# Tuning a minibinder against a streptococcal DUF1492 protein

The target, a DUF1492 domain-containing protein from Streptococcus: MSKAYDILNELKMLTPYIQSLEDEREQLRASLLTSPKISDMKVAGGIKRNVDDSYISMLGIDEELEAALKRKRELTGLLKQLPHEEGLVLRMAFINRYSEYEIRDRLRIGRNRYYQLKKGGIKMLDEILLGGTN

The starting binder, 79 residues long: SFSDEDKKYARIATRFGRAALNGRLARLFPSPDGSAAMISLFDFVMNAMISKIKDPELRALLEKQQEEVKAVLEERAKQ

Modelled complex:
Amino acid sequence: MSKAYDILNELKMLTPYIQSLEDEREQLRASLLTSPKISDMKVAGGIKRNVDDSYISMLGIDEELEAALKRKRELTGLLKQLPHEEGLVLRMAFINRYSEYEIRDRLRIGRNRYYQLKKGGIKMLDEILLGGTN
Amino acid sequence: SFSDEDKKYARIATRFGRAALNGRLARLFPSPDGSAAMISLFDFVMNAMISKIKDPELRALLEKQQEEVKAVLEERAKQ
Repeated sequence: MSKAYDILNELKMLTPYIQSLEDEREQLRASLLTSPKISDMKVAGGIKRNVDDSYISMLGIDEELEAALKRKRELTGLLKQLPHEEGLVLRMAFINRYSEYEIRDRLRIGRNRYYQLKKGGIKMLDEILLGGTN
Repeated sequence: SFSDEDKKYARIATRFGRAALNGRLARLFPSPDGSAAMISLFDFVMNAMISKIKDPELRALLEKQQEEVKAVLEERAKQ
């Protein structure tokens, strides 16, 4: 399996991963806002531990989001090193998740040109990942 | 003993690793072709969390746990 293909698959999944984290964060935040305030319960040890678990859960989600956004920026940056048309086709396919037909229609290119750009872009990305630019 | 800040990030990293073992990441990568991407993402996030920890002994412990989780994910990917 080429390293370029592994990277492109990771990039393709980062958008739904980030969305999943944002959804989970919202669910947790909403739960905290609608629950009776735990701070009104003065039970030795139990109140502090429950609050700490809630904060740890929120902080954990925020750390995942920070890491995921950083990774997405890094992988997108690799695509920006490609020539314009190759980089554009790959970004449309793997970030925007457009189909072949949508990409061909938007760029006004035929099937042969589409695959030429896509395969060329993947090959150049592999070269960047294996040895840097020559 | 470890600082309160380091303990906080160790708890976060441990919870993330446990969630990964429980299938949280795998649900986003349902095909066998996605397993390498999932494992790469797991490593990246774990490294980011561990990098927040100052104590080198605690980092090494979590890196060992990271490799153990990764080995489990790799073994499951063969199935």

The site is almost entirely helical. One target stretch runs from D6 to E24 and includes M13 and Y17. Another, from D52 to E74, mixes acidic residues with greasy ones such as I56 and L59. The binder meets them with three helices and a loop.

Every structure and binding change here is a computational prediction, unconfirmed by measurement. Each round mutates the baseline, meaning the best design so far.

## 1. Y9→F and F44→Y

Q: Binder Y9, in helix 1, rests on target E63. Binder F44, in helix 3, lies against target A67, K70, R71 and E74. True or false: Y9→F with F44→Y weakens binding.

A: False, predicted binding strengthens, and both mutations join the baseline. F9 keeps its E63 contact, while Y44 stays against A67 and R71 and hydrogen-bonds to E74. The new hydroxyl may explain the gain, but neither mutation is tried alone.

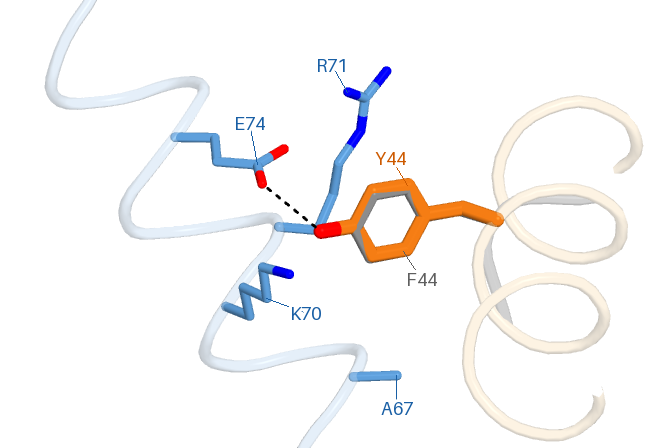
F44→Y beside target A67, K70, R71 and E74, with the old side chain gray, the new one orange and target residues blue. The close-ups each come from a single predicted structure, whose polar contacts are dashed; only those that persist from model to model count as bonds in the text.

## 2. I12→N and Y44→T

Q: Binder I12, in helix 1, touches target L59, G60 and E63, and Y44 bonds to target E74. Does I12→N with Y44→T leave affinity intact?

A: No, predicted affinity drops sharply. The binder shifts pose, N12 meets I56 instead, and T44 finds no lasting partner. Asparagine probably suits the greasy patch poorly, and threonine lacks tyrosine's reach.

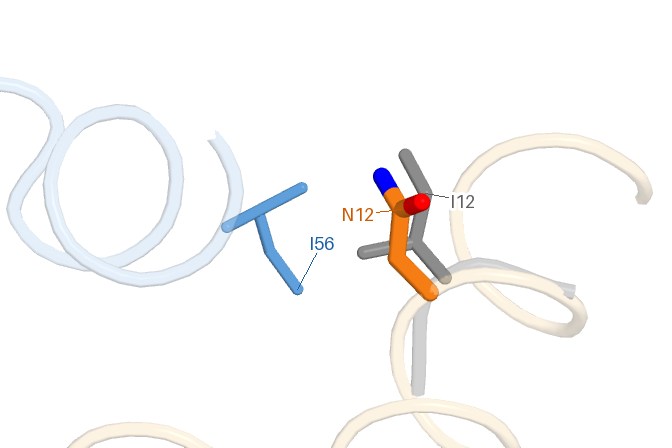
I12→N near target I56, with the old binder overlaid on the new pose.

## 3. L28→P and Y44→F

Q: Binder L28, in helix 2, leans on target Y17, while Y44 meets target A67, R71 and E74. With L28→P and Y44→F, should we expect improvement?

A: No, expect a steep decline. P28 only grazes Y17, and F44 keeps its packing without the hydrogen bond. Binder L25 also loses Y17, and K8 and R11 lose contacts. Proline may distort helix 2, though its effect is not isolated.

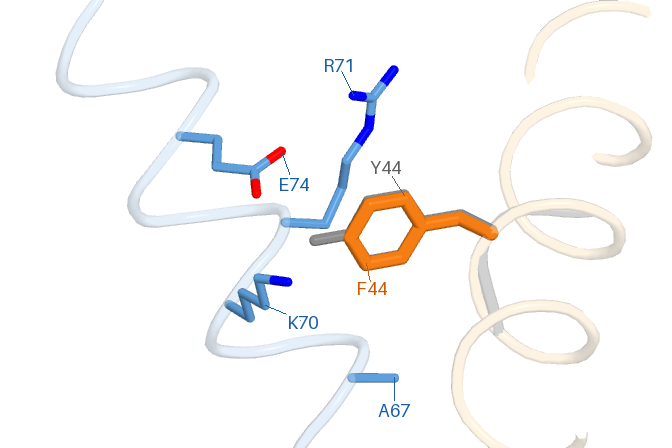
Y44→F among target A67, K70, R71 and E74.

## 4. F16→D and R24→N

Q: Binder F16, in helix 1, touches target E64. Binder R24, in helix 2, forms salt bridges with target E24 and E64. Can F16→D with R24→N out-bind the baseline?

A: No, it is predicted to fall far short, with no dependable binding geometry. Adding a negative charge and removing a positive one beside E64 plausibly creates repulsion.

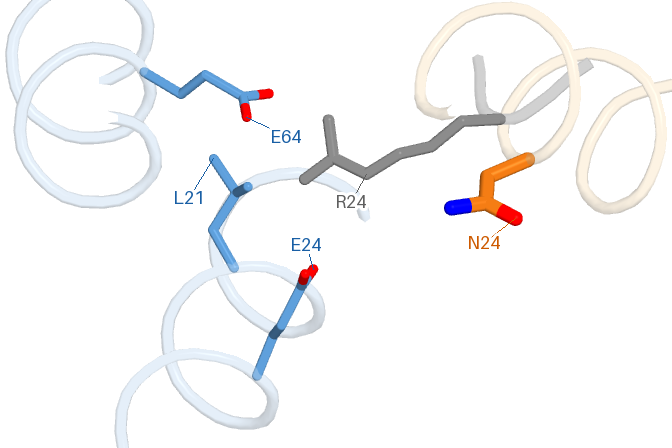
R24→N overlaid on the baseline pose, near target L21, E24 and E64.

## 5. D33→S and M49→I

Q: In binder helix 3, D33 brushes target N9, and M49 lies against target E63 and E64. True or false: D33→S with M49→I makes a weaker binder.

A: True, predicted binding is much weaker, and the binder cannot be placed reliably. Branched isoleucine may fit worse than flexible methionine, but either mutation could be responsible.

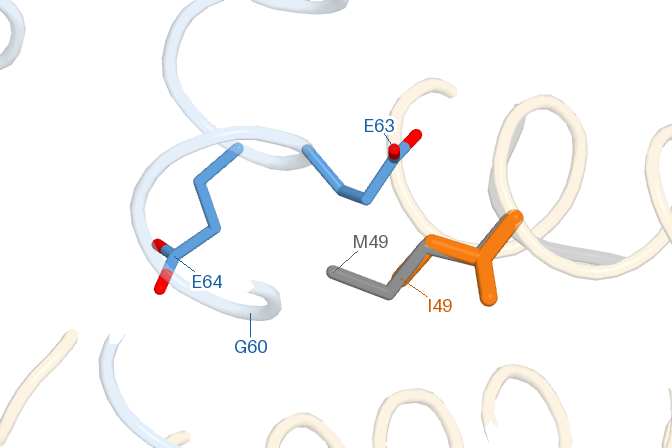
M49→I overlaid on the baseline pose, near target G60, E63 and E64.

## 6. S40→R and K52→P

Q: In binder helix 3, S40 hydrogen-bonds to target E10, and K52 forms salt bridges with target E63 and E66. Does affinity survive S40→R with K52→P?

A: No, computed affinity falls steeply, and no convincing arrangement emerges. Proline removes a well-paired charge and may break the helix, while arginine may crowd serine's spot.

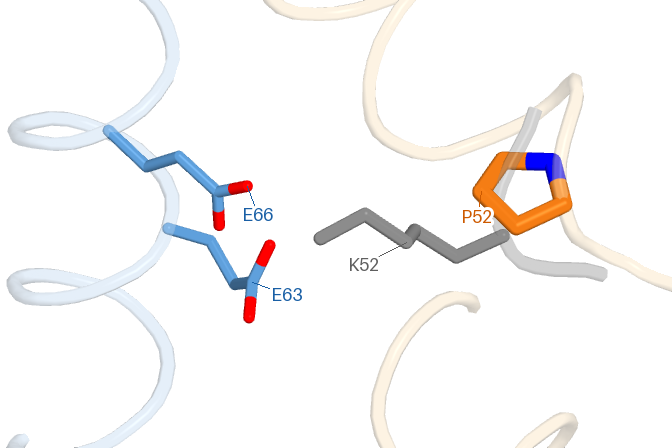
K52→P overlaid on the baseline pose, near target E63 and E66.

## 7. L28→F

Q: Binder L28 rests on target Y17. If we introduce L28→F, should we expect a better binder?

A: Yes, improvement is expected, and F28 enters the baseline. The ring covers P16 and S20 as well as Y17. Elsewhere, binder R24 settles against E64, D33 reaches M1, and S40 hydrogen-bonds to R71. A broader nonpolar face likely fills this surface better.

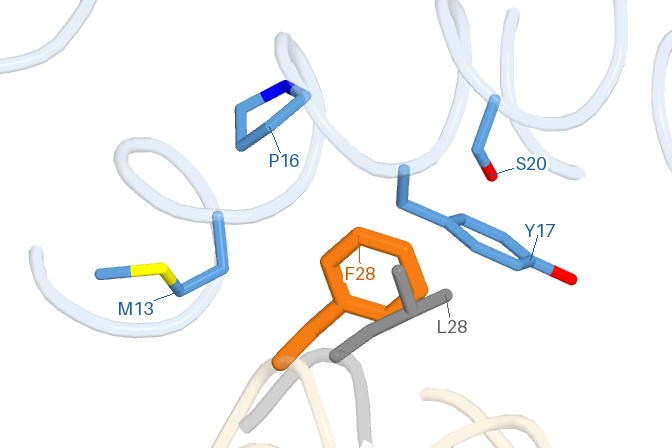
L28→F against target M13, P16, Y17 and S20.

## 8. A37→R

Q: Binder A37, in helix 3, sits against target N9 and E10. Can the A37→R variant out-bind the baseline?

A: No, the prediction puts it far behind and leaves its placement uncertain. Arginine could in principle pair with E10, but there is probably too little room where the helices meet.

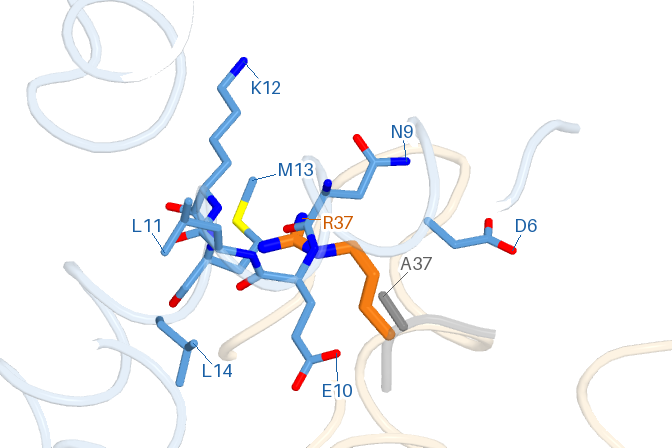
A37→R overlaid on the baseline pose, near target D6, N9, E10, M13 and L14.

## 9. K8→R and D33→S

Q: Binder K8, in helix 1, touches target Y55 and I56, and binder D33 touches target M1. True or false: K8→R with D33→S weakens binding.

A: True, modelled binding weakens greatly, without a trustworthy docking position. D33→S also features in round 5's decline, which makes it a suspect, but it is never tried alone.

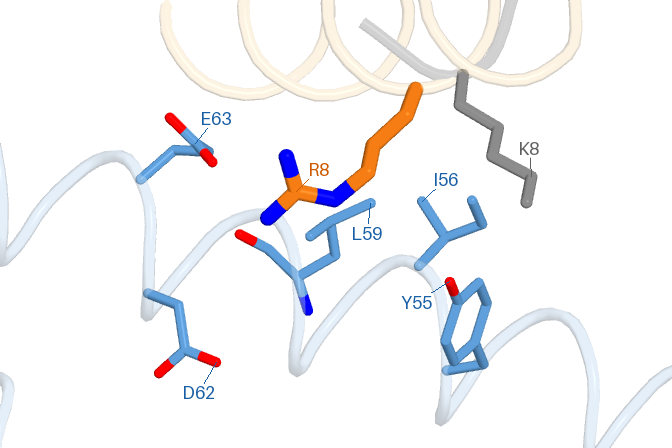
K8→R overlaid on the baseline pose, near target Y55, I56 and L59.

## 10. R27→K and G34→F

Q: Neither binder R27, in helix 2, nor G34, in helix 3, touches the target consistently. Does R27→K with G34→F preserve affinity?

A: Yes, predicted affinity is about the same, so the baseline stands. K27 stays unengaged, and F34 reaches N9, perhaps too modest a contact to matter.

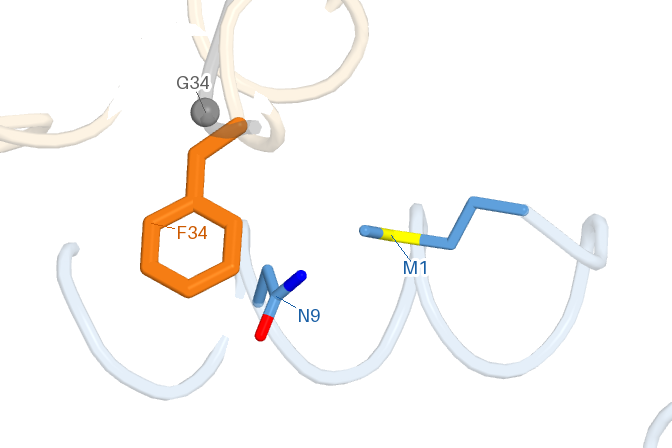
G34→F near target M1 and N9.

## 11. R11→Y

Q: Binder R11, in helix 1, forms a salt bridge with target D53 and lies along I56. Should we expect R11→Y to improve the binder?

A: No, expect no meaningful change, and R11 stays. Y11 keeps the I56 contact without the salt bridge, suggesting that this charge pair is dispensable.

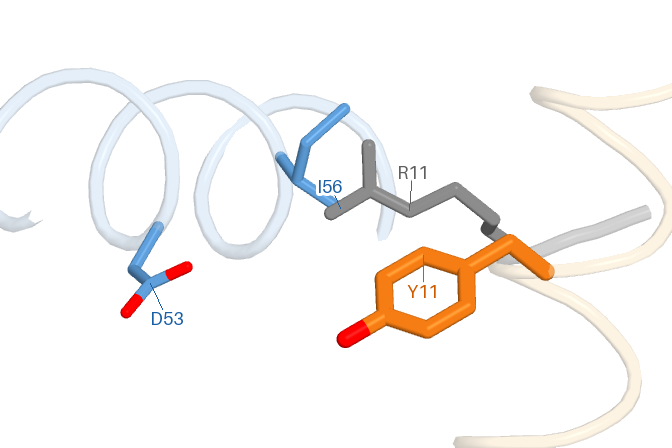
R11→Y beside target D53 and I56.

## 12. F16→S

Q: Binder F16 lies against target E64. Can F16→S out-bind the baseline?

A: No, it is predicted to bind far more weakly. S16 hydrogen-bonds to E64 and binder M38 gains Y17, but R24, D33 and A37 each lose packing. The ring's bulk probably helps seat the binder, which would also fit round 4.

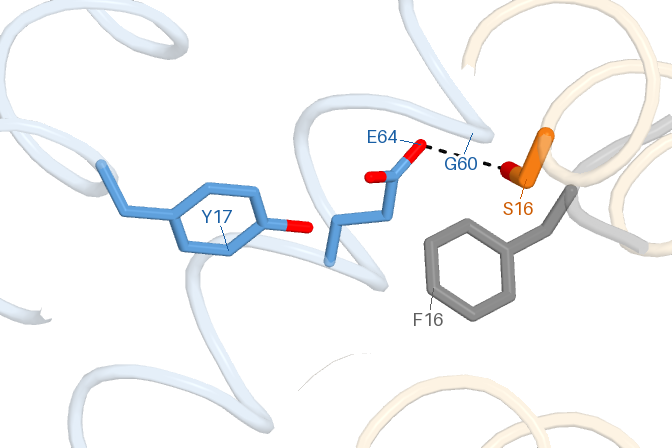
F16→S near target Y17, G60 and E64.

## 13. R24→H

Q: Binder R24 pairs with target E24 and E64. True or false: R24→H makes a weaker binder.

A: False; predicted binding barely shifts, and the baseline keeps R24. H24 touches and hydrogen-bonds to E64, binder R27 gains a hydrogen bond to S20, and D33 loses M1. The new bonds may offset the missing salt bridges.

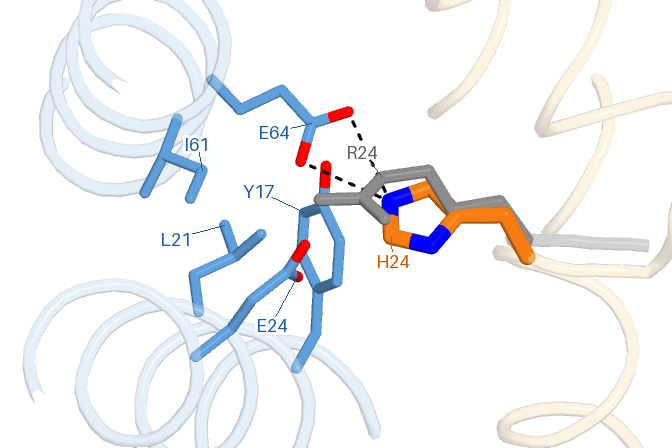
R24→H among target Y17, L21, E24, I61 and E64.

## 14. F29→A and G34→F

Q: Binder F29, in the loop after helix 2, touches target E10 and M13, while G34 has no regular partner. Does F29→A with G34→F leave affinity intact?

A: No, predicted affinity actually increases, and both mutations join the baseline. A29 retains M13, and F34 spreads over N9, K12 and M13. Binder M38 also reaches M13 and D33 forms a backbone hydrogen bond with N9, though S40 loses R71.

In round 10, with F29 present, F34 reaches only N9. Shrinking residue 29 probably makes room for the new ring, although F29→A is never tried alone.

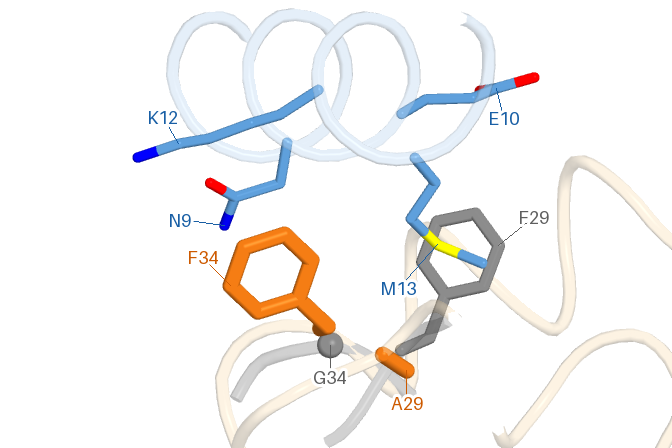
F29→A and G34→F beside target N9, E10, K12 and M13.

## 15. K8→Y

Q: Binder K8 now rests on target L59. If we introduce K8→Y, should we expect improvement?

A: No, expect a large decline. Y8 still touches L59, binder Y44 gains a hydrogen bond to K70, and R24 loses its packing against E64. These small changes do not explain so large a drop.

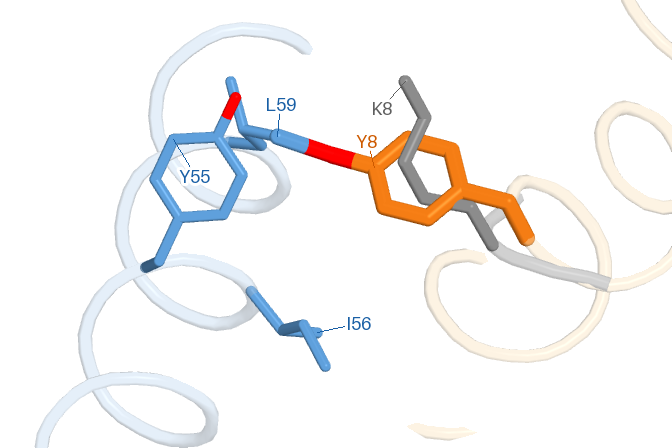
K8→Y near target Y55, I56 and L59.

## 16. R11→Q and A48→E

Q: Binder R11 engages target D53 and I56, while A48, in helix 3, skims target A67. Can R11→Q with A48→E out-bind the baseline?

A: No, the prediction is a tie, and neither is kept. Q11 holds I56 while binder R15 takes over the D53 salt bridge. E48 touches A67 and pairs with K70, but Y44 loses A67. Gains and losses may simply cancel.

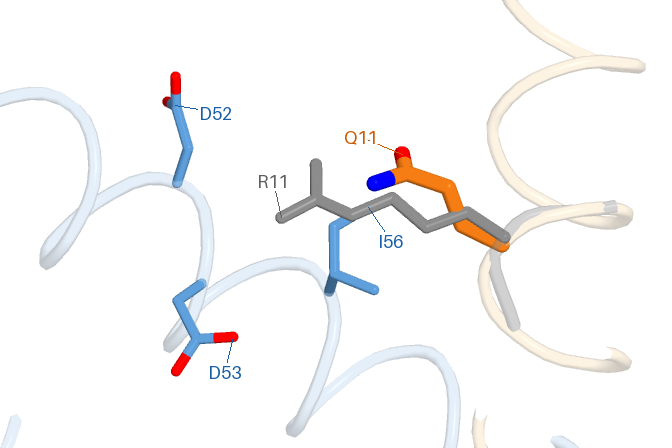
R11→Q near target D52, D53 and I56.

## 17. F34→T and M49→R

Q: Binder F34 covers target N9, K12 and M13, and M49 touches target E63 and E64. True or false: F34→T with M49→R weakens binding.

A: True, predicted binding is far weaker. T34 reaches only N9, D33 loses M1 and N9, and R11 loses its salt bridge. R49 pairs with E64 and hydrogen-bonds to the G60 backbone. Lost ring packing may outweigh those gains, but the mutations are not separated.

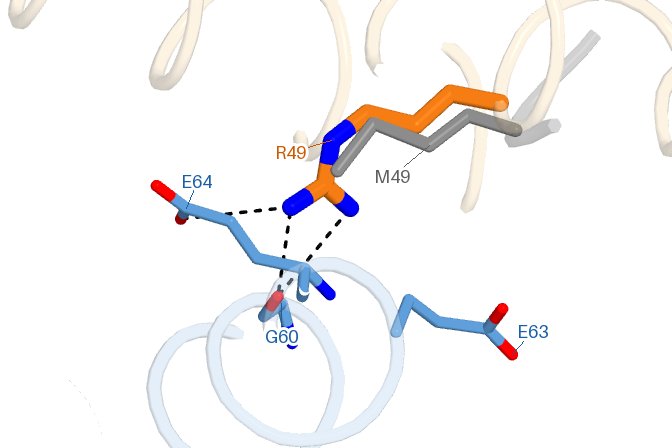
M49→R near target G60, E63 and E64.

## What this target wants

The best design comes from round 14 and carries Y9→F, L28→F, F29→A, G34→F and F44→Y. It has a confidently modelled interface and is predicted to bind far better than the start.

Its sequence: SFSDEDKKFARIATRFGRAALNGRLARFAPSPDFSAAMISLFDYVMNAMISKIKDPELRALLEKQQEEVKAVLEERAKQ

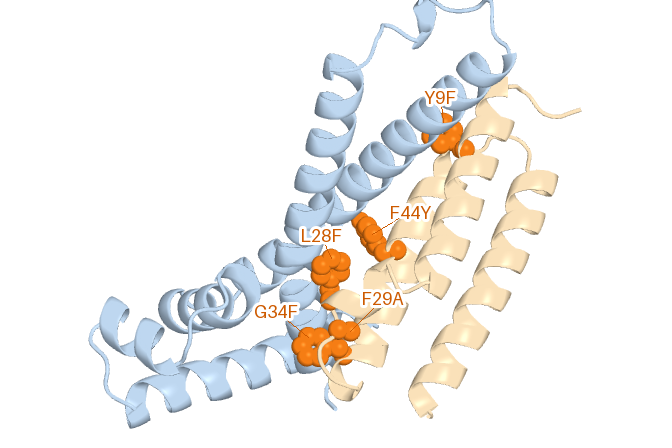
The final complex, with the target pale blue, the binder pale orange and the changed side chains as orange spheres.

The predictions favor aromatic coverage of the target's first stretch: binder F28 over M13, P16, Y17 and S20, and F34 over N9, K12 and M13, with a small alanine at binder position 29. Binder L25 and L41 add packing against Y17, while small A37 fits close to N9 and E10.

Along the second stretch, they favor keeping binder F16 against E64, hydrophobic I12 against L59 and G60, and Y44 with its hydroxyl at E74. Flexible M49 and positive K52 face the glutamates around E63. The evidence for I12, Y44, M49 and K52 comes only from paired mutations. Binder positions 11 and 24 are more forgiving, each giving up salt bridges at little predicted cost.

The predictions argue against arginine at binder position 37, serine at 16 and tyrosine at 8. Helical prolines and D33→S also look risky, though each appears only alongside another mutation. On this acidic site, a new hydrogen bond or salt bridge seems a poor trade for a well-seated ring.